Substitutions in a minibinder against a Cu-Zn superoxide dismutase

The surface covered by the binder on the Cu-Zn superoxide dismutase from Maricaulaceae was mostly loops, with a short helical stretch. It mixed glycines and nonpolar side chains with polar and charged ones. All structures and binding outcomes described here were computed, and none was measured.

Target sequence: MKRPFRTLACTAALGASAFSVPALAADHHQESAHAPDEAHATLIDRARNEIGHARFQQGPTGVLITIELDTPVQSAHGWHGVHLHMIGDCSNEDFTSSGGHINPSSHEHGLLNAEGPDNADLPNIYVHEDGALRAQVFTDRVSLHGEYDAPALLDDNGSALVIHDNQDDHSSQPIGGAGARHVCGVIEASR

Starting minibinder, 82 residues: EPEVEVKKTKNYILIVISHKGYEFILTFNGGSEKNVRKAEELAERFLEYLAENDPEDPDLYKKLAEEFGEFLKYADVQYQKV

Structure prediction before any mutation:
Amino acid sequence: MKRPFRTLACTAALGASAFSVPALAADHHQESAHAPDEAHATLIDRARNEIGHARFQQGPTGVLITIELDTPVQSAHGWHGVHLHMIGDCSNEDFTSSGGHINPSSHEHGLLNAEGPDNADLPNIYVHEDGALRAQVFTDRVSLHGEYDAPALLDDNGSALVIHDNQDDHSSQPIGGAGARHVCGVIEASR
Amino acid sequence: EPEVEVKKTKNYILIVISHKGYEFILTFNGGSEKNVRKAEELAERFLEYLAENDPEDPDLYKKLAEEFGEFLKYADVQYQKV
Repeated sequence: MKRPFRTLACTAALGASAFSVPALAADHHQESAHAPDEAHATLIDRARNEIGHARFQQGPTGVLITIELDTPVQSAHGWHGVHLHMIGDCSNEDFTSSGGHINPSSHEHGLLNAEGPDNADLPNIYVHEDGALRAQVFTDRVSLHGEYDAPALLDDNGSALVIHDNQDDHSSQPIGGAGARHVCGVIEASR
Repeated sequence: EPEVEVKKTKNYILIVISHKGYEFILTFNGGSEKNVRKAEELAERFLEYLAENDPEDPDLYKKLAEEFGEFLKYADVQYQKV
């Protein structure tokens, strides 16, 4: 029993053990990549019913956003604009408490605009006749914590995901005709 | 008659103006007396502009960008019909 461990210890001393034990514990890289790399939002309607959830996963070049609407009582059938708002506050009745779009780049609105997109621009989502939705969208124009020099969703102001009444045309100003705010969710760190 | 709601925090200043069936949402960086004074000054100019301009004008955003272009460097401006 004594000999096998000494042989392995000599192998571990082969330059890997040339560094301190804290450097071996530095494989903590996996923890920081996992634990702070997710956020979530509980999605509420104007009546304050919880109607769905969103998940935000930090990738190496952007954020993957998974949006789920479960079984909304109110019909919301059709295409809807979706944007990221700069204040994590869904407290008022029409969700204007979430402020404007995240746009420190000062671009115009629109995924199809040569003078855009802004940081908050996302594709439309489609709500089915029964009110259900499952969608994934990706953006490299924001981050969870300021990765790749993109604005952080989890900053001191927080952020909100907002689903609008209407389709976003991805070009007209200021918000592509998306209209009023139908659904709001405060983006919070997952653990 | 515009209605104005103001929220000031250390991190941002939010101004919501309700006027003629529209909501205008102005968001500024907070945290300093200079930024607060600048936000208040620019909001007053914005209200005066709204008094003389039709929110149903299809060129409204273009005109806002022309009148308040330097303002848009320091603040986000959104508006929506309610």

The binder met this surface mainly through its four strands, with a further contact from its second helix. Each design was made from the template, meaning the best design up to that point, and compared with it. The starting sequence was the first template.

The design Y12T/E23P/I25V was predicted to bind much more weakly. In the template, binder Tyr12 on strand 2 lay against target Ile87 and Asn157. On strand 3, Glu23 sat near target Asp94, and Ile25 covered target Thr96 and Gly99. The variant could not be placed reliably. Smaller side chains may have lost packing, and proline may have disturbed the strand, but these effects could not be separated.

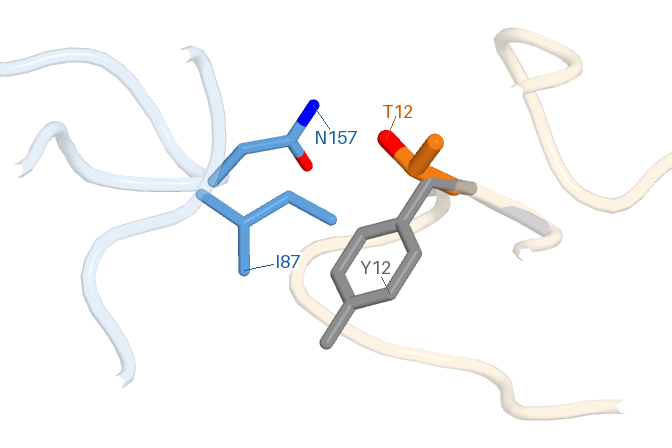
Y12T laid onto the template's pose, with the old side chain gray, the new one orange, and target Ile87 and Asn157 blue. Each close-up shows one of several predicted models, with close polar atoms joined by dashes; the description keeps to bonds found in a majority of the models.

With D76V, predicted binding was weaker. Binder Asp76, on strand 4, had rested against target Gly100. Valine replaced its carboxylate with a branched nonpolar group, but no dependable pose emerged, so the contacts did not explain the loss.

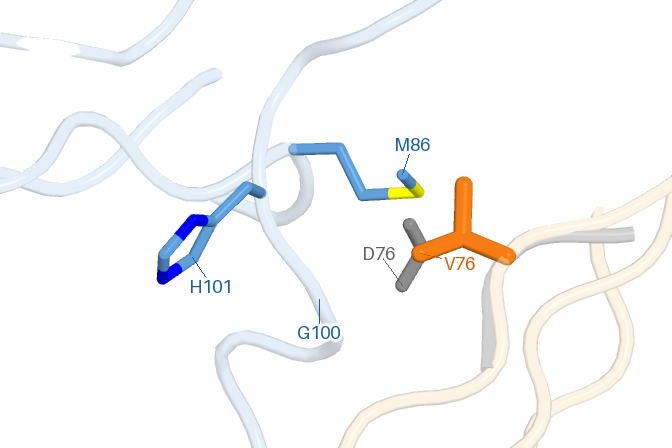
D76V overlaid on the template's pose beside target Met86, Gly100 and His101.

I25A was predicted to weaken binding greatly. Alanine probably could not fill the space that binder Ile25 had occupied over target Thr96 and Gly99, where glycine leaves the backbone open to a bulky neighbor. This remained an inference, because the variant's placement was uncertain.

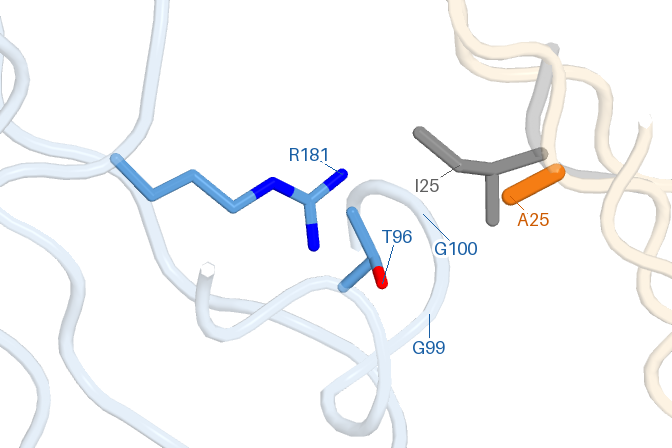
I25A overlaid on the template's pose with target Thr96, Gly99, Gly100 and Arg181.

The design carrying Q80E was predicted to bind more tightly. On binder strand 4, Gln80 had touched target Ala180 and hydrogen-bonded to target Arg181. Glu80 lay against target Gly179 and Arg181 and formed a salt bridge with the arginine. Binder Gln78 also gained a hydrogen bond to the backbone of target His101. Adding a complementary charge at nearly the same size probably explained the gain, and this design became the template.

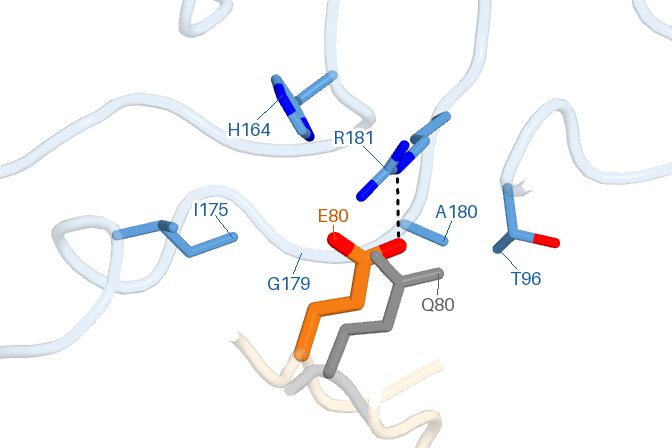
Q80E among target residues including Gly179, Ala180 and Arg181.

Combining L14I/D76S/Y79F gave much weaker predicted binding. In the template, binder Leu14 on strand 2 met target Ser97, while Asp76 and Tyr79 on strand 4 met target Met86 and Pro174, respectively. With no trustworthy pose and several changes at once, the loss could not be assigned to one substitution.

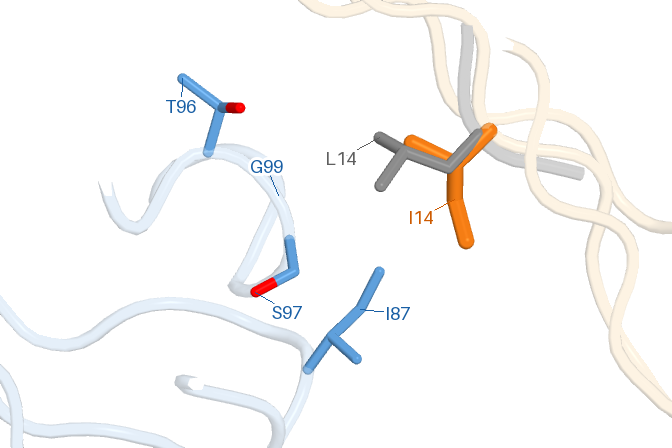
L14I laid onto the template's pose near target Ile87, Thr96, Ser97 and Gly99.

With E23N, the binder was predicted to bind much more tightly. Its Glu23 had held a negative charge close to that of target Asp94, whereas neutral Asn23 settled against target Thr96. Relief of charge repulsion was the likely reason, and it apparently outweighed a lost contact between binder Glu80 and target Gly179. The template now carried E23N/Q80E.

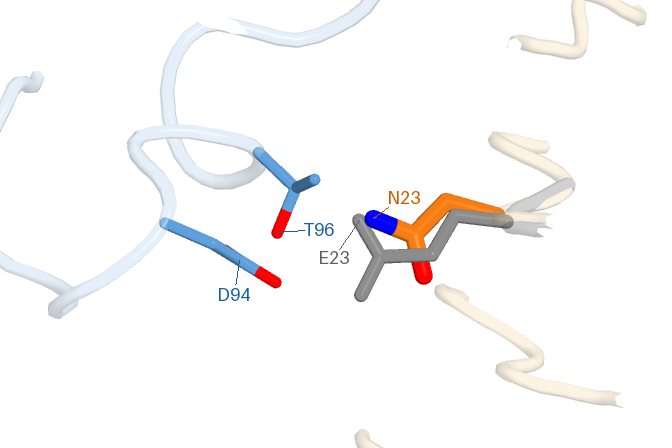
E23N beside target Asp94 and Thr96.

L14V caused a large drop in predicted binding. Binder Leu14 had reached target Ser97, while the shorter valine touched target Gly99 instead. New contacts appeared elsewhere, from binder Lys7, Asn11 and Glu80 to target Asp89, Asn157 and Gly179, respectively, but did not compensate. Leucine's reach seemed to matter more than these additions.

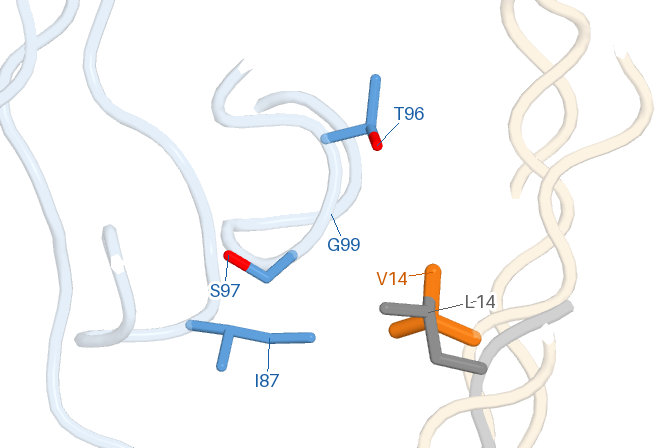
L14V with target Ile87, Thr96, Ser97 and Gly99.

D76S alone left predicted binding about the same, and the template was kept. Binder Ser76 lay against target Met86 as the aspartate had, and binder Glu80 picked up contacts with target Gly179 and Ala180. The charge at position 76 therefore appeared dispensable. This pointed toward L14I or Y79F in the earlier triple substitution, although the template had since changed.

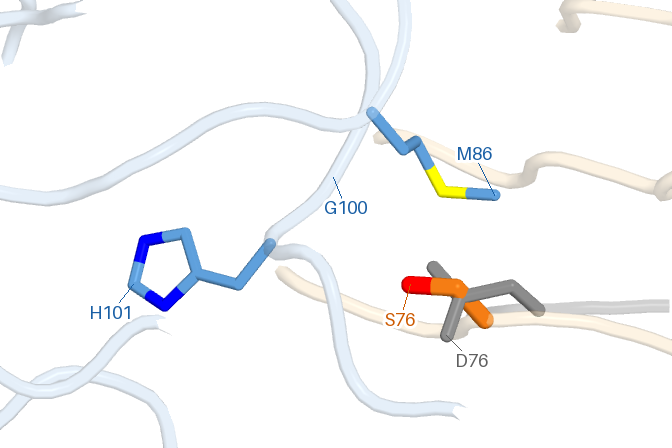
D76S near target Met86, Gly100 and His101.

The L14F design was predicted to bind much more weakly. Binder Phe14 kept the contact with target Ser97 and added one with target Ile87, but the binder shifted. Its Ile25 came away from target Thr96, and its Asp76 from target Met86. The ring was probably too bulky, which, together with the valine result, suggested a narrow preference for leucine's size and shape.

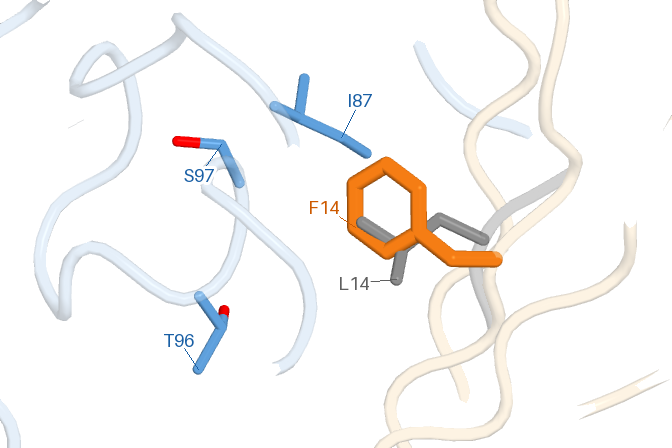
L14F with target Ile87, Thr96 and Ser97, the old binder laid onto the new pose.

For E5Q/Y61S/E80W, the prediction was much weaker binding. On binder strand 1, Glu5 had only grazed target Asn92, and Gln5 made no lasting contact. On helix 2, Tyr61 had covered target Gln173 and Pro174, whereas serine scarcely reached the glutamine. Binder Trp80 spread over target Thr96, Ile175, Gly179, Ala180 and Arg181 but could not form the salt bridge. A backbone hydrogen bond between binder Lys81 and target Ala180 also disappeared, as did the contacts of binder Asn23 and Asp76 with target Thr96 and Met86. The tryptophan's broad coverage did not offset these combined losses, though no single substitution could be blamed.

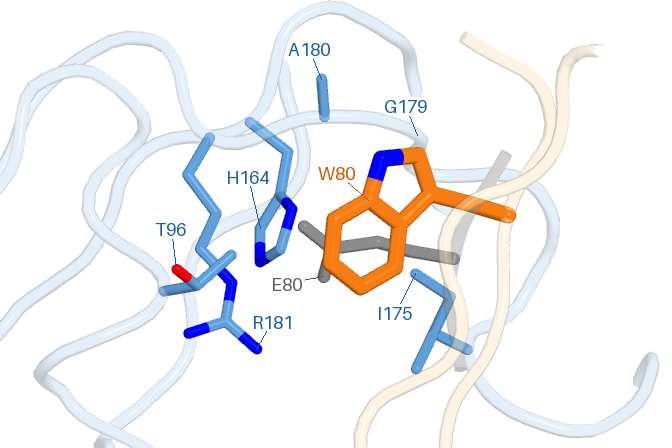
E80W among target residues including Thr96, Ile175, Ala180 and Arg181.

Q78N was predicted to make the binder hold far more weakly. Its Gln78, on strand 4, had fitted against target Gly100, His101 and Ile175 and hydrogen-bonded to the histidine's backbone. The variant adopted a different pose, in which Asn78 merely brushed target Ser97. Asparagine has the same amide on a chain one carbon shorter, so lost reach was a plausible cause.

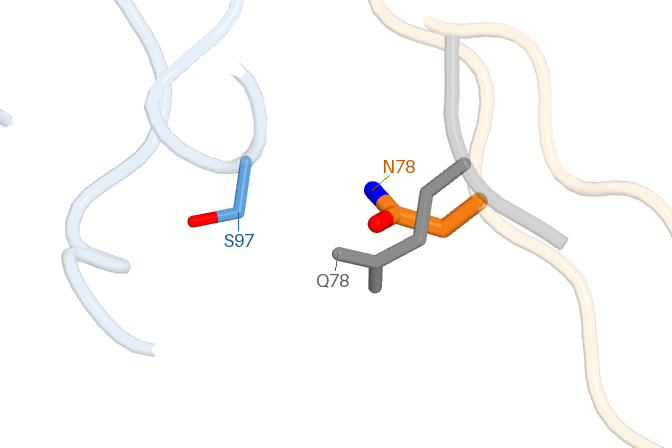
Q78N near target Ser97, the old binder laid onto the new pose.

On its own, Y12T gave much weaker predicted binding. Binder Tyr12 had leaned on target Ile87, while Thr12 hydrogen-bonded to target Asn157 instead. Binder Thr9 also bonded to that asparagine, and binder Leu14 gained contacts with target Ile87 and Gly99. These apparently could not replace an aromatic ring on a nonpolar side chain, perhaps because surface hydrogen bonds compete with water.

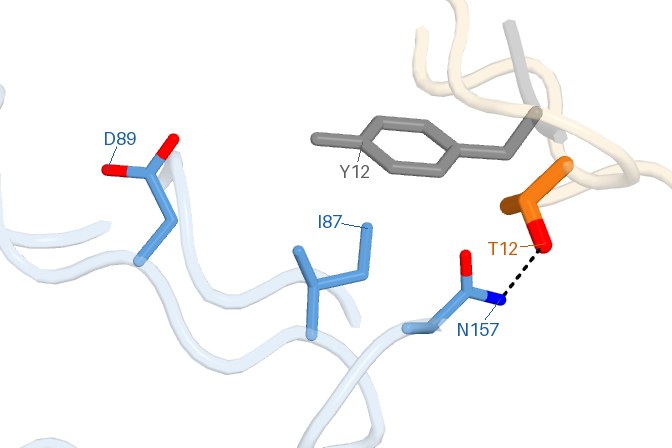
Y12T with target Ile87, Asp89 and Asn157.

The design Q78L/Y79W/E80W was predicted to bind much more weakly. These neighboring substitutions on binder strand 4 removed the amide that bonded to target His101, enlarged the ring that met target Pro174, and removed the charge paired with target Arg181. Losing the polar partners may have contributed, but the variant had no reliable pose in which to check this.

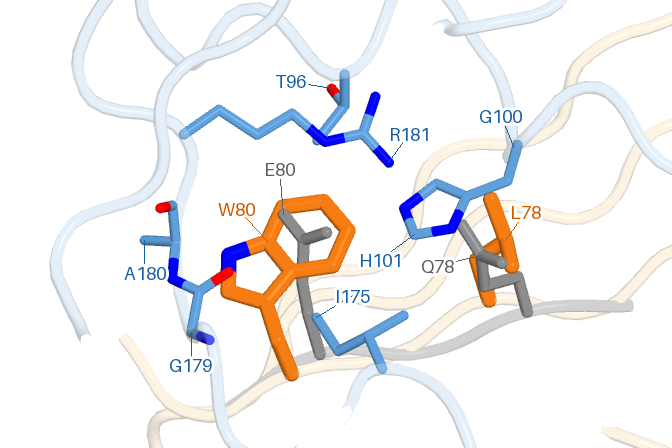
Q78L and E80W overlaid on the template's pose near target Gly100, His101, Ile175 and Arg181.

With L64I/D76V/V77I, the binder was predicted to bind more tightly, and this design became the template. Binder Val76 kept the contact with target Met86, a reasonable partner for a nonpolar side chain. Binder positions 64, on helix 2, and 77, on strand 4, had no persistent target contact before or after. Elsewhere, binder Leu14 and Thr27 gained contacts with target Ile87, and Thr27 hydrogen-bonded to the backbone of target Gly100. The substitutions may have adjusted how the strands sat on the target. Since D76V alone had weakened predicted binding in the starting sequence, its effect may have depended on context, and the gain could be credited only to the group.

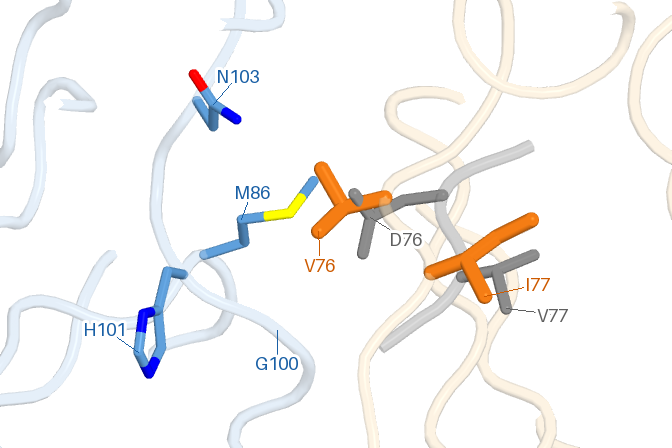
D76V and V77I with target Met86, Gly100, His101 and Asn103.

Y12G/V76L/V82W lowered predicted binding sharply. Glycine removed the binder ring that had covered target Ile87 and Asn157, and leucine lengthened the side chain facing target Met86. Tryptophan replaced the binder's terminal valine, which had only skimmed target Ala180. The variant could not be positioned with confidence. The loss was consistent with Y12T, although the other substitutions may have contributed.

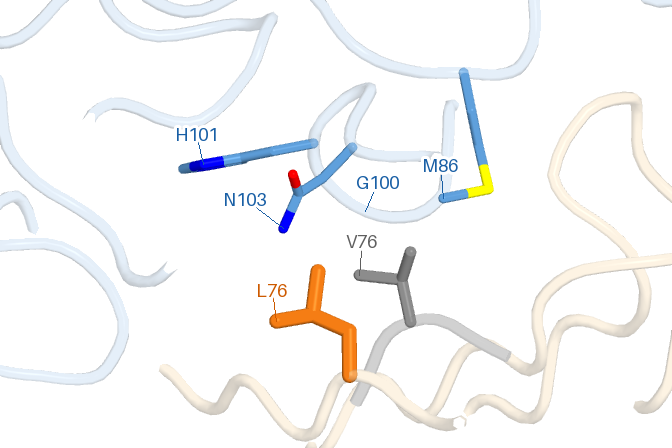
V76L beside target Met86, Gly100, His101 and Asn103.

The best design overall carried E23N/L64I/D76V/V77I/Q80E. It was predicted to bind much more tightly than the starting sequence, and its interface was modelled with confidence.

Final sequence: EPEVEVKKTKNYILIVISHKGYNFILTFNGGSEKNVRKAEELAERFLEYLAENDPEDPDLYKKIAEEFGEFLKYAVIQYEKV

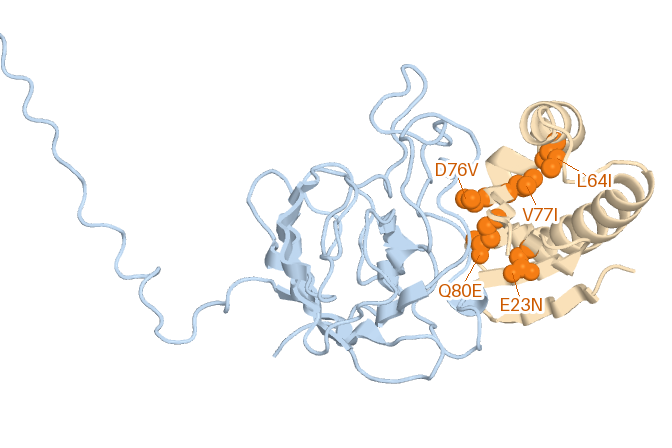
The final complex, with the target pale blue, the binder pale orange, and side chains that differ from the start as orange spheres.

Against this target, the predictions favored an acidic side chain at binder position 80, paired with target Arg181, and a neutral amide at position 23, which in the final model hydrogen-bonded to target Asp94. They favored keeping binder Gln78, long enough to bond with target His101. For packing, they favored binder Tyr12 on target Ile87 and Asn157, Leu14 on target Ile87 and Ser97, and Ile25 on target Thr96 and Gly99. Binder Tyr61 and Tyr79 covered target Pro174, though neither was changed alone. Binder position 76, facing target Met86, accepted aspartate or serine, and valine was favored in the later template alongside Ile64 and Ile77. The predictions argued against a negative charge beside target Asp94, against shortening binder residues 12, 25 or 78, and against either a smaller or a bulkier side chain at binder position 14, even when new contacts appeared.